Researcher: The target is a 2Fe-2S ferredoxin-type domain-containing protein from Mesangiospermae: MLCRISVTFVDKDGDEKTIQVPVGMSMLEAAHENDIELEGACEGSLACSTCHVIVMDVEYYNKLEDPTDEENDMLDLAFGLTETSRLGCQVIAKPELDGMRLALPVATRNFAVDGYVPKPH

The starting antibody Fv, numbered sequentially along each chain, is: VH: QVQLVQSGAEVKKPGASVKVSCKASGYNFEYLSIEWVRQAPRQGLEWMGEILTFIGEIRLNQKFKDRVTMTRDTSTSTVYMELSSLRSEDTAVYYCARALLFGPMDYWGQGTLVTVSS VL: DIVMTQTPLSLSVTPGQPASISCRSSQSVLFGYEINFLYWYLHKPGQPPQLLIYEASNRYSGVPDRFSGSGSGTDFTLKISRVEAEDVGVYYCMQKLQEPYTFGGGTKVEIK

Computed backbone of the complex, before any changes:
């Protein structure tokens, strides 16, 4: 059985939900599997900022790998940026993140033109 | 039930500072934010700033940037707003309000009258 | 700063008649083609402000259905289908898209 961590999501109304997340799963995937409203318009491709989450504890934020320049560029488009903002698709469960709390800001929309979908191979 | 209770009215002289408290109850203090709005006599509402209570991050209206400090004490579920270098035009009722993260201010304190006079 | 302009500055309304308040922003408050960060508050005499409408058109819990909000981008309207005595006060629109968050100048609603 994969190692799992506890992650708490706090929605825009202040209501919380704690879920168990397998190590290696992104917070975007974890939210979707647990019916937590977290938009993911670009499905983790870093082409949008819709999976914006706010890490509620600075100590947990400091355990994350530094965001890439690509992530930072997309975060700059997010509504409600904070000092501890990340894209949920880039936050991967690992043992040291057990107990992490994530706030969900008001949902945002992809600034890319709607209807653009890369063709599959 | 959600409630925000502010400290009482204050009378100050120009150049002084005032510190207004706002004690929150009835919800998880760390999950939302607290914003400050003031209203001078016969004027409209003016946003002063907000504090994200879970990380202590402060967002300020640039108009007040050098004169306003906001802090929180999570153990008492209380935020404080301190306005320094008071002027007569700072005479106003000061409100704190609970806000959804970057959303509406849904519960407001009762207001604190601050009067600045010679 | 985004400037919010309300019209009219005041309304005197016969009880039971409709009222309409306009709010215009100096730049769009629509984010991501979906969400207008536009809010309506009522400030009754002797009370703190209270939330009426969030995201341009959603009534807050407990707000009577005679209140409705509409509009998008830069032009917004608050309508009261039948004004009642308890609706007296000053109505403010507010944007929360761009700091500093700003209120309109207010519209005073009175009963004739």
């Amino acid at each position: 059985m994969l190692c799992r961590i506890s992650v708490t999501f706090v929605d825009k109304d202040g209501d919380e939900k704690t879920i168990q997340v397998p190590v290696g799963m992104s917070m975007l995937e974890a939210a979707h599997e647990n019916d937590i409203e977290l938009e993911g318009a670009c499905e983790g491709s870093l082409a949008c900022s819709t999976c914006h989450v706010i890490v509620m504890d600075v100590e947990y934020y400091n355990k994350l790998e530094d965001p890439t320049d690509e992530e930072n560029d997309m975060l700059d488009l997010a509504f409600g940026l904070t000092e501890t903002s990340r894209l949920g698709c880039q936050v991967i469960a690992k043992p040291e993140l057990d107990g992490m709390r994530l706030a969900l800001p008001v949902a945002t929309r992809n600034f890319a033109v709607d209807g653009y979908v890369p063709k599959p191979h | 039930q959600v409630q925000l209770v502010q400290s009482g009215a204050e009378v100050k002289k120009p150049g002084a500072s005032v510190k207004v408290s706002c004690k929150a109850s009835g919800y998880n203090f760390e999950y939302l934010s607290i914003e400050w709005v003031r209203q001078a006599p016969r004027q409209g509402l003016e946003w002063m700033g907000e504090i994200l209570t879970f990380i202590g991050e402060i967002r300020l209206n640039q108009k007040f940037k050098d004169r306003v400090t906001m802090t929180r004490d999570t153990s008492t579920s209380t935020v404080y707003m301190e306005l320094s270098s008071l002027r007569s035009e700072d005479t106003a009722v000061y409100y704190c309000a609970r806000a959804l993260l970057f959303g509406p201010m849904d519960y407001w304190g009762q207001g604190t009258l601050v009067t600045v006079s010679s | 700063d985004i400037v919010m302009t309300q019209t009219p500055l005041s309304l005197s309304v016969t009880p039971g008649q409709p009222a309409s308040i306009s709010c215009r922003s100096s730049q769009s408050v629509l984010f991501g083609y979906e969400i207008n960060f536009l809010y309506w508050y009522l400030h009754k005499p002797g009370q703190p402000p209270q939330l009426l409408i969030y995201e341009a058109s959603n009534r807050y819990s407990g707000v009577p259905d005679r209140f409705s909000g509409s509009g998008s981008g830069t032009d917004f309207t608050l309508k009261i289908s039948r004004v009642e005595a308890e609706d007296v006060g000053v109505y403010y629109c507010m944007q929360k898209l761009q700091e500093p968050y700003t209120f309109g100048g207010g519209t005073k609603v009175e009963i004739k």

Modeller: All structures and binding changes here are computed predictions, not laboratory measurements.

Researcher: Does heavy-chain Tyr31→Asp + Ile55→Phe + light-chain Phe31→Ile raise, lower or preserve predicted binding?

Modeller: It lowers it sharply. In the starting design, heavy-chain Tyr31 lies against target Val10, Gly14, Glu16 and Met56 and hydrogen-bonds to Glu16. Heavy-chain Ile55 meets target Met56, Val58 and Thr84, while light-chain Phe31 meets target Phe79, Thr108 and Phe111. The variant cannot be placed reliably, so its contacts are unknown. The start remains the incumbent, the best design so far.

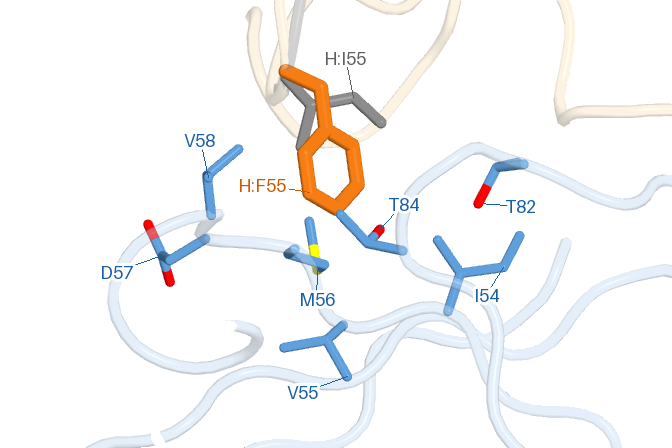
Heavy-chain Ile55→Phe is overlaid on the earlier pose, with the old side chain gray, the new one orange and target residues, including Met56, Val58 and Thr84, blue. Here and below, any dashes link polar atoms that lie close in one sampled model; a bond that most other predictions lack is treated as absent in the text.

Researcher: Suppose heavy-chain Tyr31→Asp + Glu57→Gln + light-chain Phe31→Gln were present. Would the predicted binder be poorer?

Modeller: Yes, far poorer, with no dependable pose. Both aromatic rings go again, along with heavy-chain Glu57, which hydrogen-bonds to the backbone of target Glu83. An aspartate near target Glu16 may also be repelled, though no mutation is isolated.

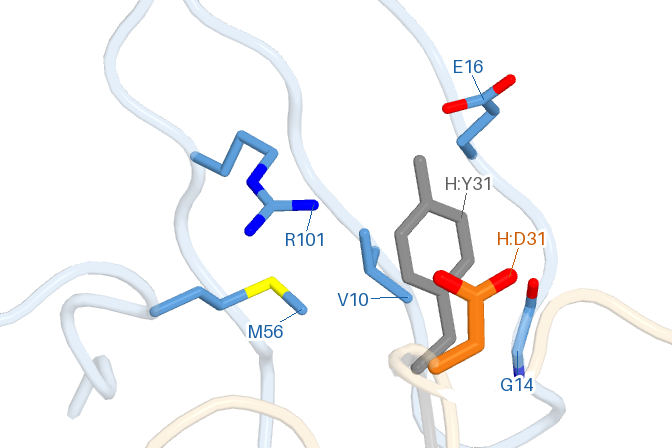
Heavy-chain Tyr31→Asp is overlaid on the earlier pose beside target Val10, Gly14, Glu16 and Met56.

Researcher: What verdict would you give heavy-chain Leu32→Phe?

Modeller: Favourable; predicted binding goes up. The leucine only grazes target Lys12, Asp13 and Gly14, whereas phenylalanine rests against Asp13 and Gly14. Its broader, flat side chain probably fits this loop better, outweighing a lost contact between heavy-chain Ile55 and target Met56. This design becomes the incumbent.

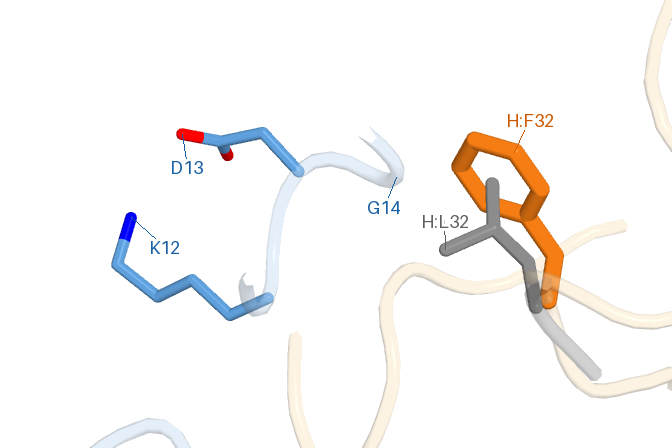
Heavy-chain Leu32→Phe appears beside target Lys12, Asp13 and Gly14.

Researcher: Would heavy-chain Leu100→Pro + Pro104→Glu + light-chain Phe31→Tyr be a step backward?

Modeller: No, a predicted step forward. Heavy-chain Leu100 touches target Asp13, while its proline replacement touches Lys12. Heavy-chain Pro104 has no steady contact, but glutamate there forms a salt bridge with target Lys12, and light-chain Glu55 gains one too. Light-chain Tyr31 keeps the phenylalanine's contacts with target Phe79 and Ala107, gives up Thr108 and Arg109, and adds a hydrogen bond to the Phe79 backbone. The new polar pairings plausibly help, though the credit cannot be divided. All three mutations join heavy-chain Phe32 in the incumbent.

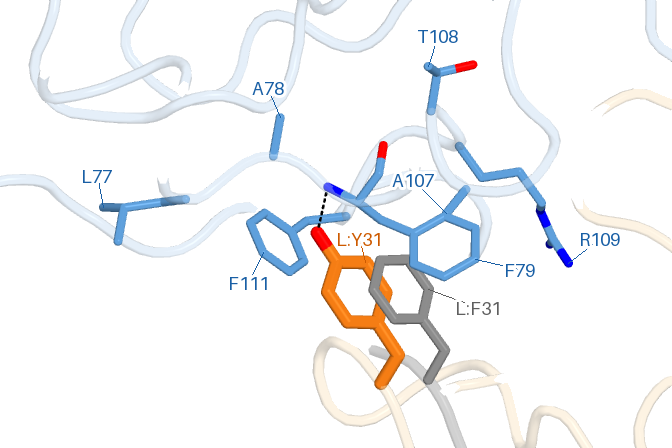
Light-chain Phe31→Tyr appears with target Phe79, Ala107, Thr108 and Arg109.

Researcher: Does heavy-chain Phe32→Trp + Phe54→Ile + light-chain Phe37→Met raise, lower or preserve modelled binding?

Modeller: It lowers it greatly. Heavy-chain position 32 keeps target Asp13 but loses Gly14, and heavy-chain position 54 keeps target Met56 but loses Ile54. Light-chain position 37 keeps target Phe79 but loses Val106. The light-chain Glu55 bridge also disappears, as does the contact of light-chain Leu97 with target Phe79. All the replacements are hydrophobic, which suggests that shape matters here.

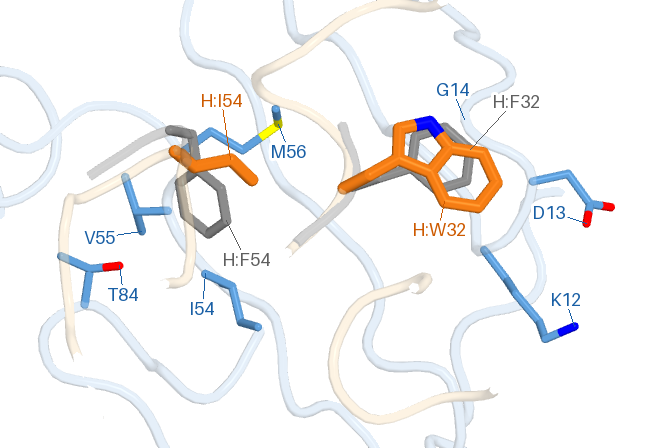
Heavy-chain Phe32→Trp + Phe54→Ile appear with target Asp13, Gly14, Ile54 and Met56.

Researcher: With heavy-chain Phe32→Asn + Glu57→Lys + light-chain Tyr31→Leu, would you expect a poorer binder?

Modeller: Yes, a much poorer one in the prediction. Lysine might seem suited to nearby target Glu83, but the design also removes the ring against target Asp13 and Gly14 and the hydroxyl that bonds to target Phe79. Its placement is too uncertain to show new contacts.

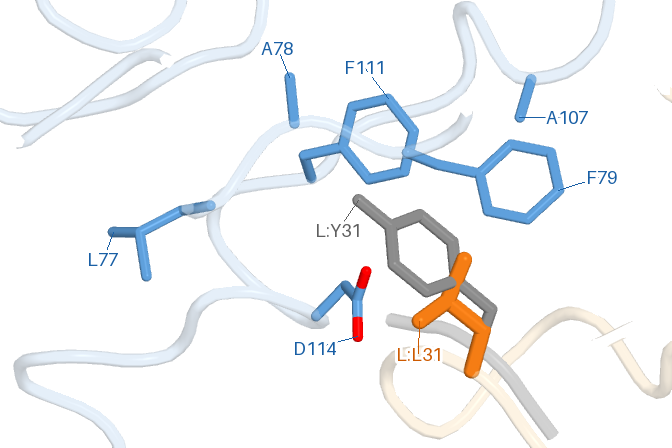
Light-chain Tyr31→Leu appears near target Phe79 and Ala107.

Researcher: What is your verdict on heavy-chain Gly56→Asp + light-chain Tyr31→Asn + Glu34→Gly?

Modeller: Unfavourable; computed binding falls steeply. Light-chain Asn31 still touches target Phe79 but loses the backbone hydrogen bond and Ala107. Light-chain position 34 loses its faint contact with target Arg109 and Asn110, and heavy-chain position 56 has no steady contact either way. Light-chain Tyr33 picks up target Thr50, Thr108 and Phe111, evidently without compensating.

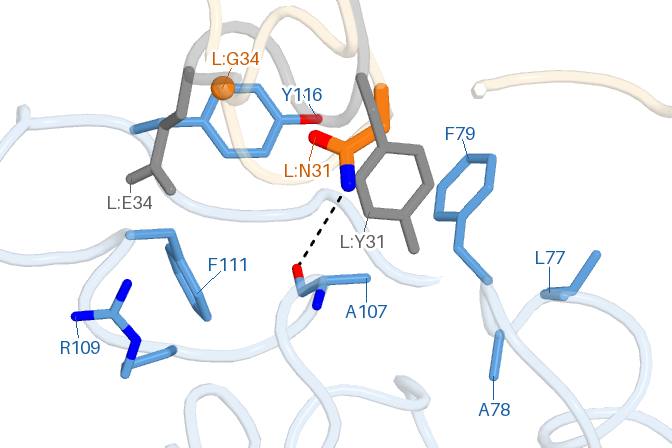
Light-chain Tyr31→Asn + Glu34→Gly appear with target Phe79, Ala107 and Arg109.

Researcher: Would heavy-chain Leu101→Asp + light-chain Ile35→Met + Tyr54→His be a step backward?

Modeller: Yes, predicted binding worsens severely. In the incumbent, heavy-chain Leu101 skims target Ile54, Ala103 and Val106, light-chain Ile35 rests on target Ala107, and light-chain Tyr54, in the framework, brushes target Lys12. A charge beside that nonpolar patch could be costly, but without a trustworthy pose this is conjecture.

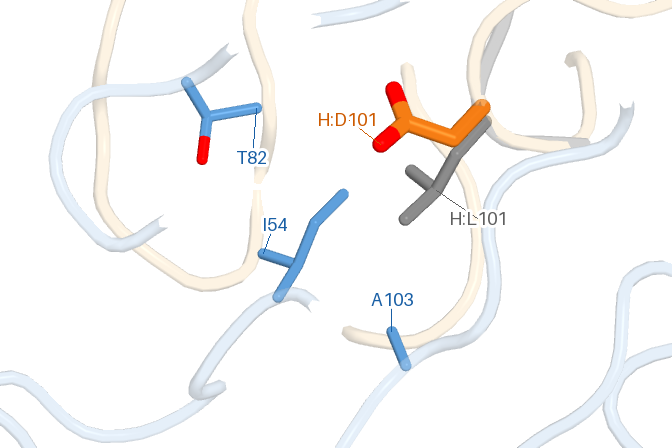
Heavy-chain Leu101→Asp is overlaid on the earlier pose near target Ile54, Thr82 and Ala103.

Researcher: Does heavy-chain Phe54→Ile alone raise, lower or preserve predicted binding?

Modeller: It lowers it. Phenylalanine spans target Ile54 and Met56, while isoleucine reaches only Met56. Heavy-chain Ile55 shifts from target Val58 to Met56, light-chain Phe37 loses target Val106, and the light-chain Glu55 bridge breaks, so the ring may help seat both chains. The drop is smaller than with heavy-chain Trp32 and light-chain Met37 also present, implying that this pair adds harm.

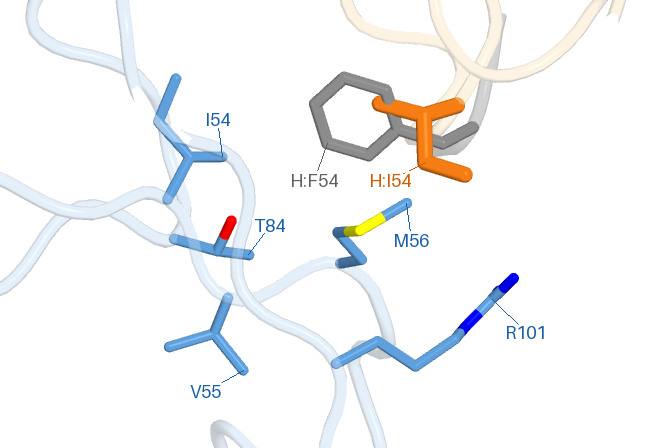
Heavy-chain Phe54→Ile appears beside target Ile54 and Met56.

Researcher: Suppose the design carries heavy-chain Phe32→Gln + Phe54→Gln + light-chain Phe37→Val. Is it poorer?

Modeller: Yes, it is predicted to bind far less well. Heavy-chain Gln32 trades ring packing for hydrogen bonds to the backbone of target Lys12 and Asp13. Heavy-chain Gln54 retains only target Met56, and light-chain Val37 only target Phe79. Heavy-chain Ile55 moves from target Val58 and Thr84 to Ile54, Met56 and Thr82, and the light-chain Glu55 bridge goes. The new bonds apparently cannot repay these losses.

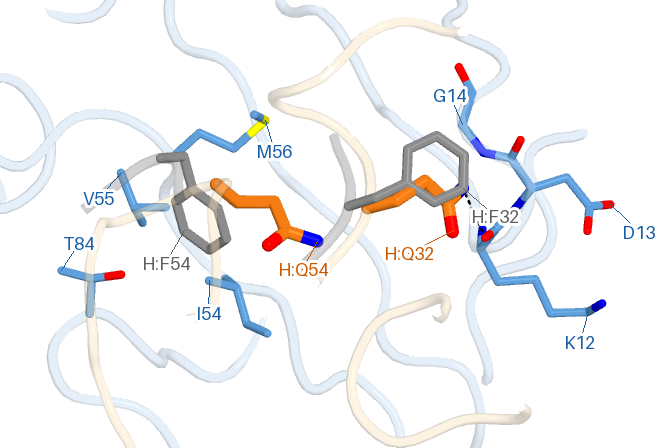
Heavy-chain Phe32→Gln + Phe54→Gln appear with target Lys12, Asp13, Ile54 and Met56.

Researcher: How would you judge light-chain Gly32→Glu?

Modeller: Neutral; predicted binding is about flat. Glycine brushes target Phe111, and glutamate brushes Phe111 and Tyr116, while light-chain Ile35 loses target Ala107. The position seems peripheral, and the incumbent keeps its glycine.

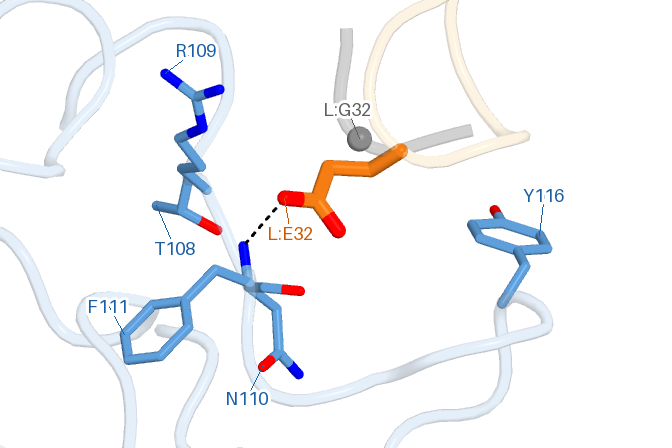
Light-chain Gly32→Glu appears near target Phe111 and Tyr116.

Researcher: Would heavy-chain Glu30→Gln + Phe32→Asn + Glu57→Gln set the binder back?

Modeller: Yes, modelled binding worsens greatly. Heavy-chain Gln30 loses the glutamate's salt bridge to target Arg101 and only grazes Met56, although heavy-chain Tyr31 now touches and hydrogen-bonds to that arginine. Heavy-chain Asn32 lets go of target Asp13 and Gly14. Heavy-chain Gln57 preserves the contacts with target Thr82 and Glu83, so the first two mutations are the likelier causes.

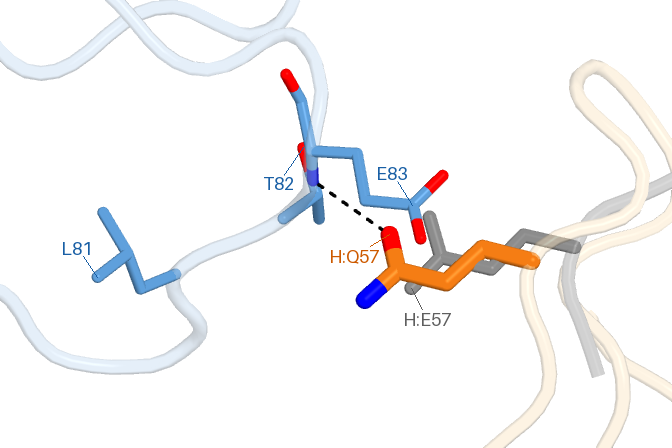
Heavy-chain Glu57→Gln appears beside target Leu81, Thr82 and Glu83.

Researcher: Does heavy-chain Tyr31→Val + Phe32→Gln + light-chain Tyr31→Glu raise, lower or preserve computed binding?

Modeller: It lowers it a great deal. Of the tyrosine's broad footprint, heavy-chain Val31 keeps only target Gly14, and heavy-chain Gln32 scarcely reaches that loop. Light-chain Glu31 still touches target Phe79 and gains a salt bridge to Arg109, but loses Ala107 and the backbone hydrogen bond. The lost packing probably outweighs the new charge pair.

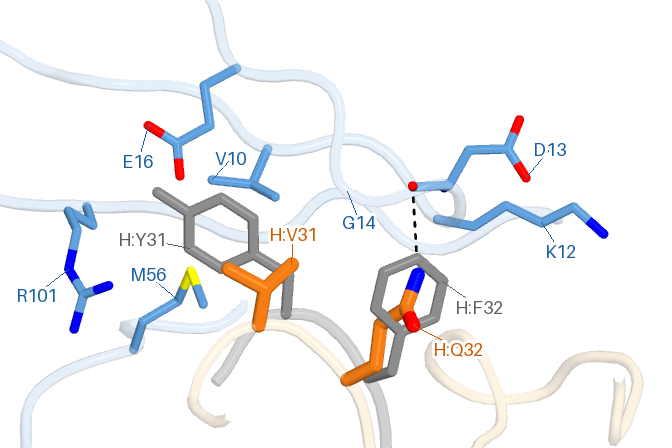
Heavy-chain Tyr31→Val + Phe32→Gln appear with target Val10, Asp13, Gly14 and Glu16.

Researcher: Suppose heavy-chain Gly103→Pro + light-chain Ile35→Asn + Tyr54→Asn were present. Would the design be poorer?

Modeller: Yes, a poorer predicted binder. Heavy-chain Pro103 reaches target Val106, where glycine makes no steady contact. However, light-chain Asn35 hardly touches target Ala107, light-chain Asn54 loses the tyrosine's faint contact with target Lys12, and the light-chain Glu55 bridge breaks. Together these losses may exceed the gain.

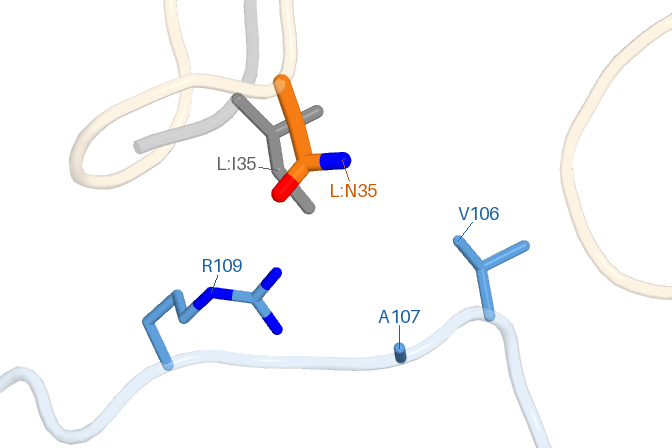
Light-chain Ile35→Asn appears near target Val106, Ala107 and Arg109.

Researcher: Which design ranks best overall?

Modeller: The one with heavy-chain Leu32→Phe + Leu100→Pro + Pro104→Glu + light-chain Phe31→Tyr. It is predicted to bind far better than the start, with moderate confidence in its interface. Its sequence is: VH: QVQLVQSGAEVKKPGASVKVSCKASGYNFEYFSIEWVRQAPRQGLEWMGEILTFIGEIRLNQKFKDRVTMTRDTSTSTVYMELSSLRSEDTAVYYCARAPLFGEMDYWGQGTLVTVSS VL: DIVMTQTPLSLSVTPGQPASISCRSSQSVLYGYEINFLYWYLHKPGQPPQLLIYEASNRYSGVPDRFSGSGSGTDFTLKISRVEAEDVGVYYCMQKLQEPYTFGGGTKVEIK

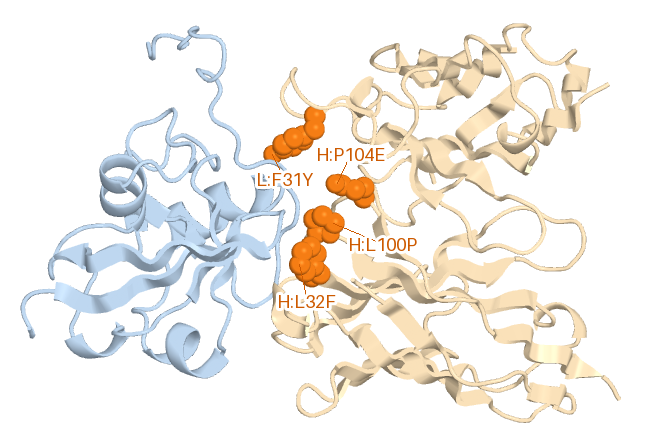
The final complex shows the target pale blue, the binder pale orange and side chains that differ from the start as orange spheres.

Researcher: What does this target want from a binder?

Modeller: The predictions favour well-fitted aromatic rings. Single mutations support heavy-chain Phe32 against target Asp13 and Gly14, and heavy-chain Phe54 across target Ile54 and Met56. Contacts and combined mutations suggest keeping heavy-chain Tyr31 by target Glu16, and surrounding target Phe79 with heavy-chain Phe102 and light-chain Tyr31, Phe37 and Leu97.

They also favour acids facing basic residues: heavy-chain Glu30 at target Arg101, and heavy-chain Glu104 with light-chain Glu55 at target Lys12. Heavy-chain Glu57 and Arg59 supply hydrogen bonds to the target backbone at Glu83 and Leu81.

They discourage trading the contacting rings for smaller aliphatic or polar side chains, even when a new hydrogen bond or salt bridge appears. More tentatively, since neither is seen alone, they argue against tryptophan at heavy-chain position 32 and aspartate at heavy-chain position 101.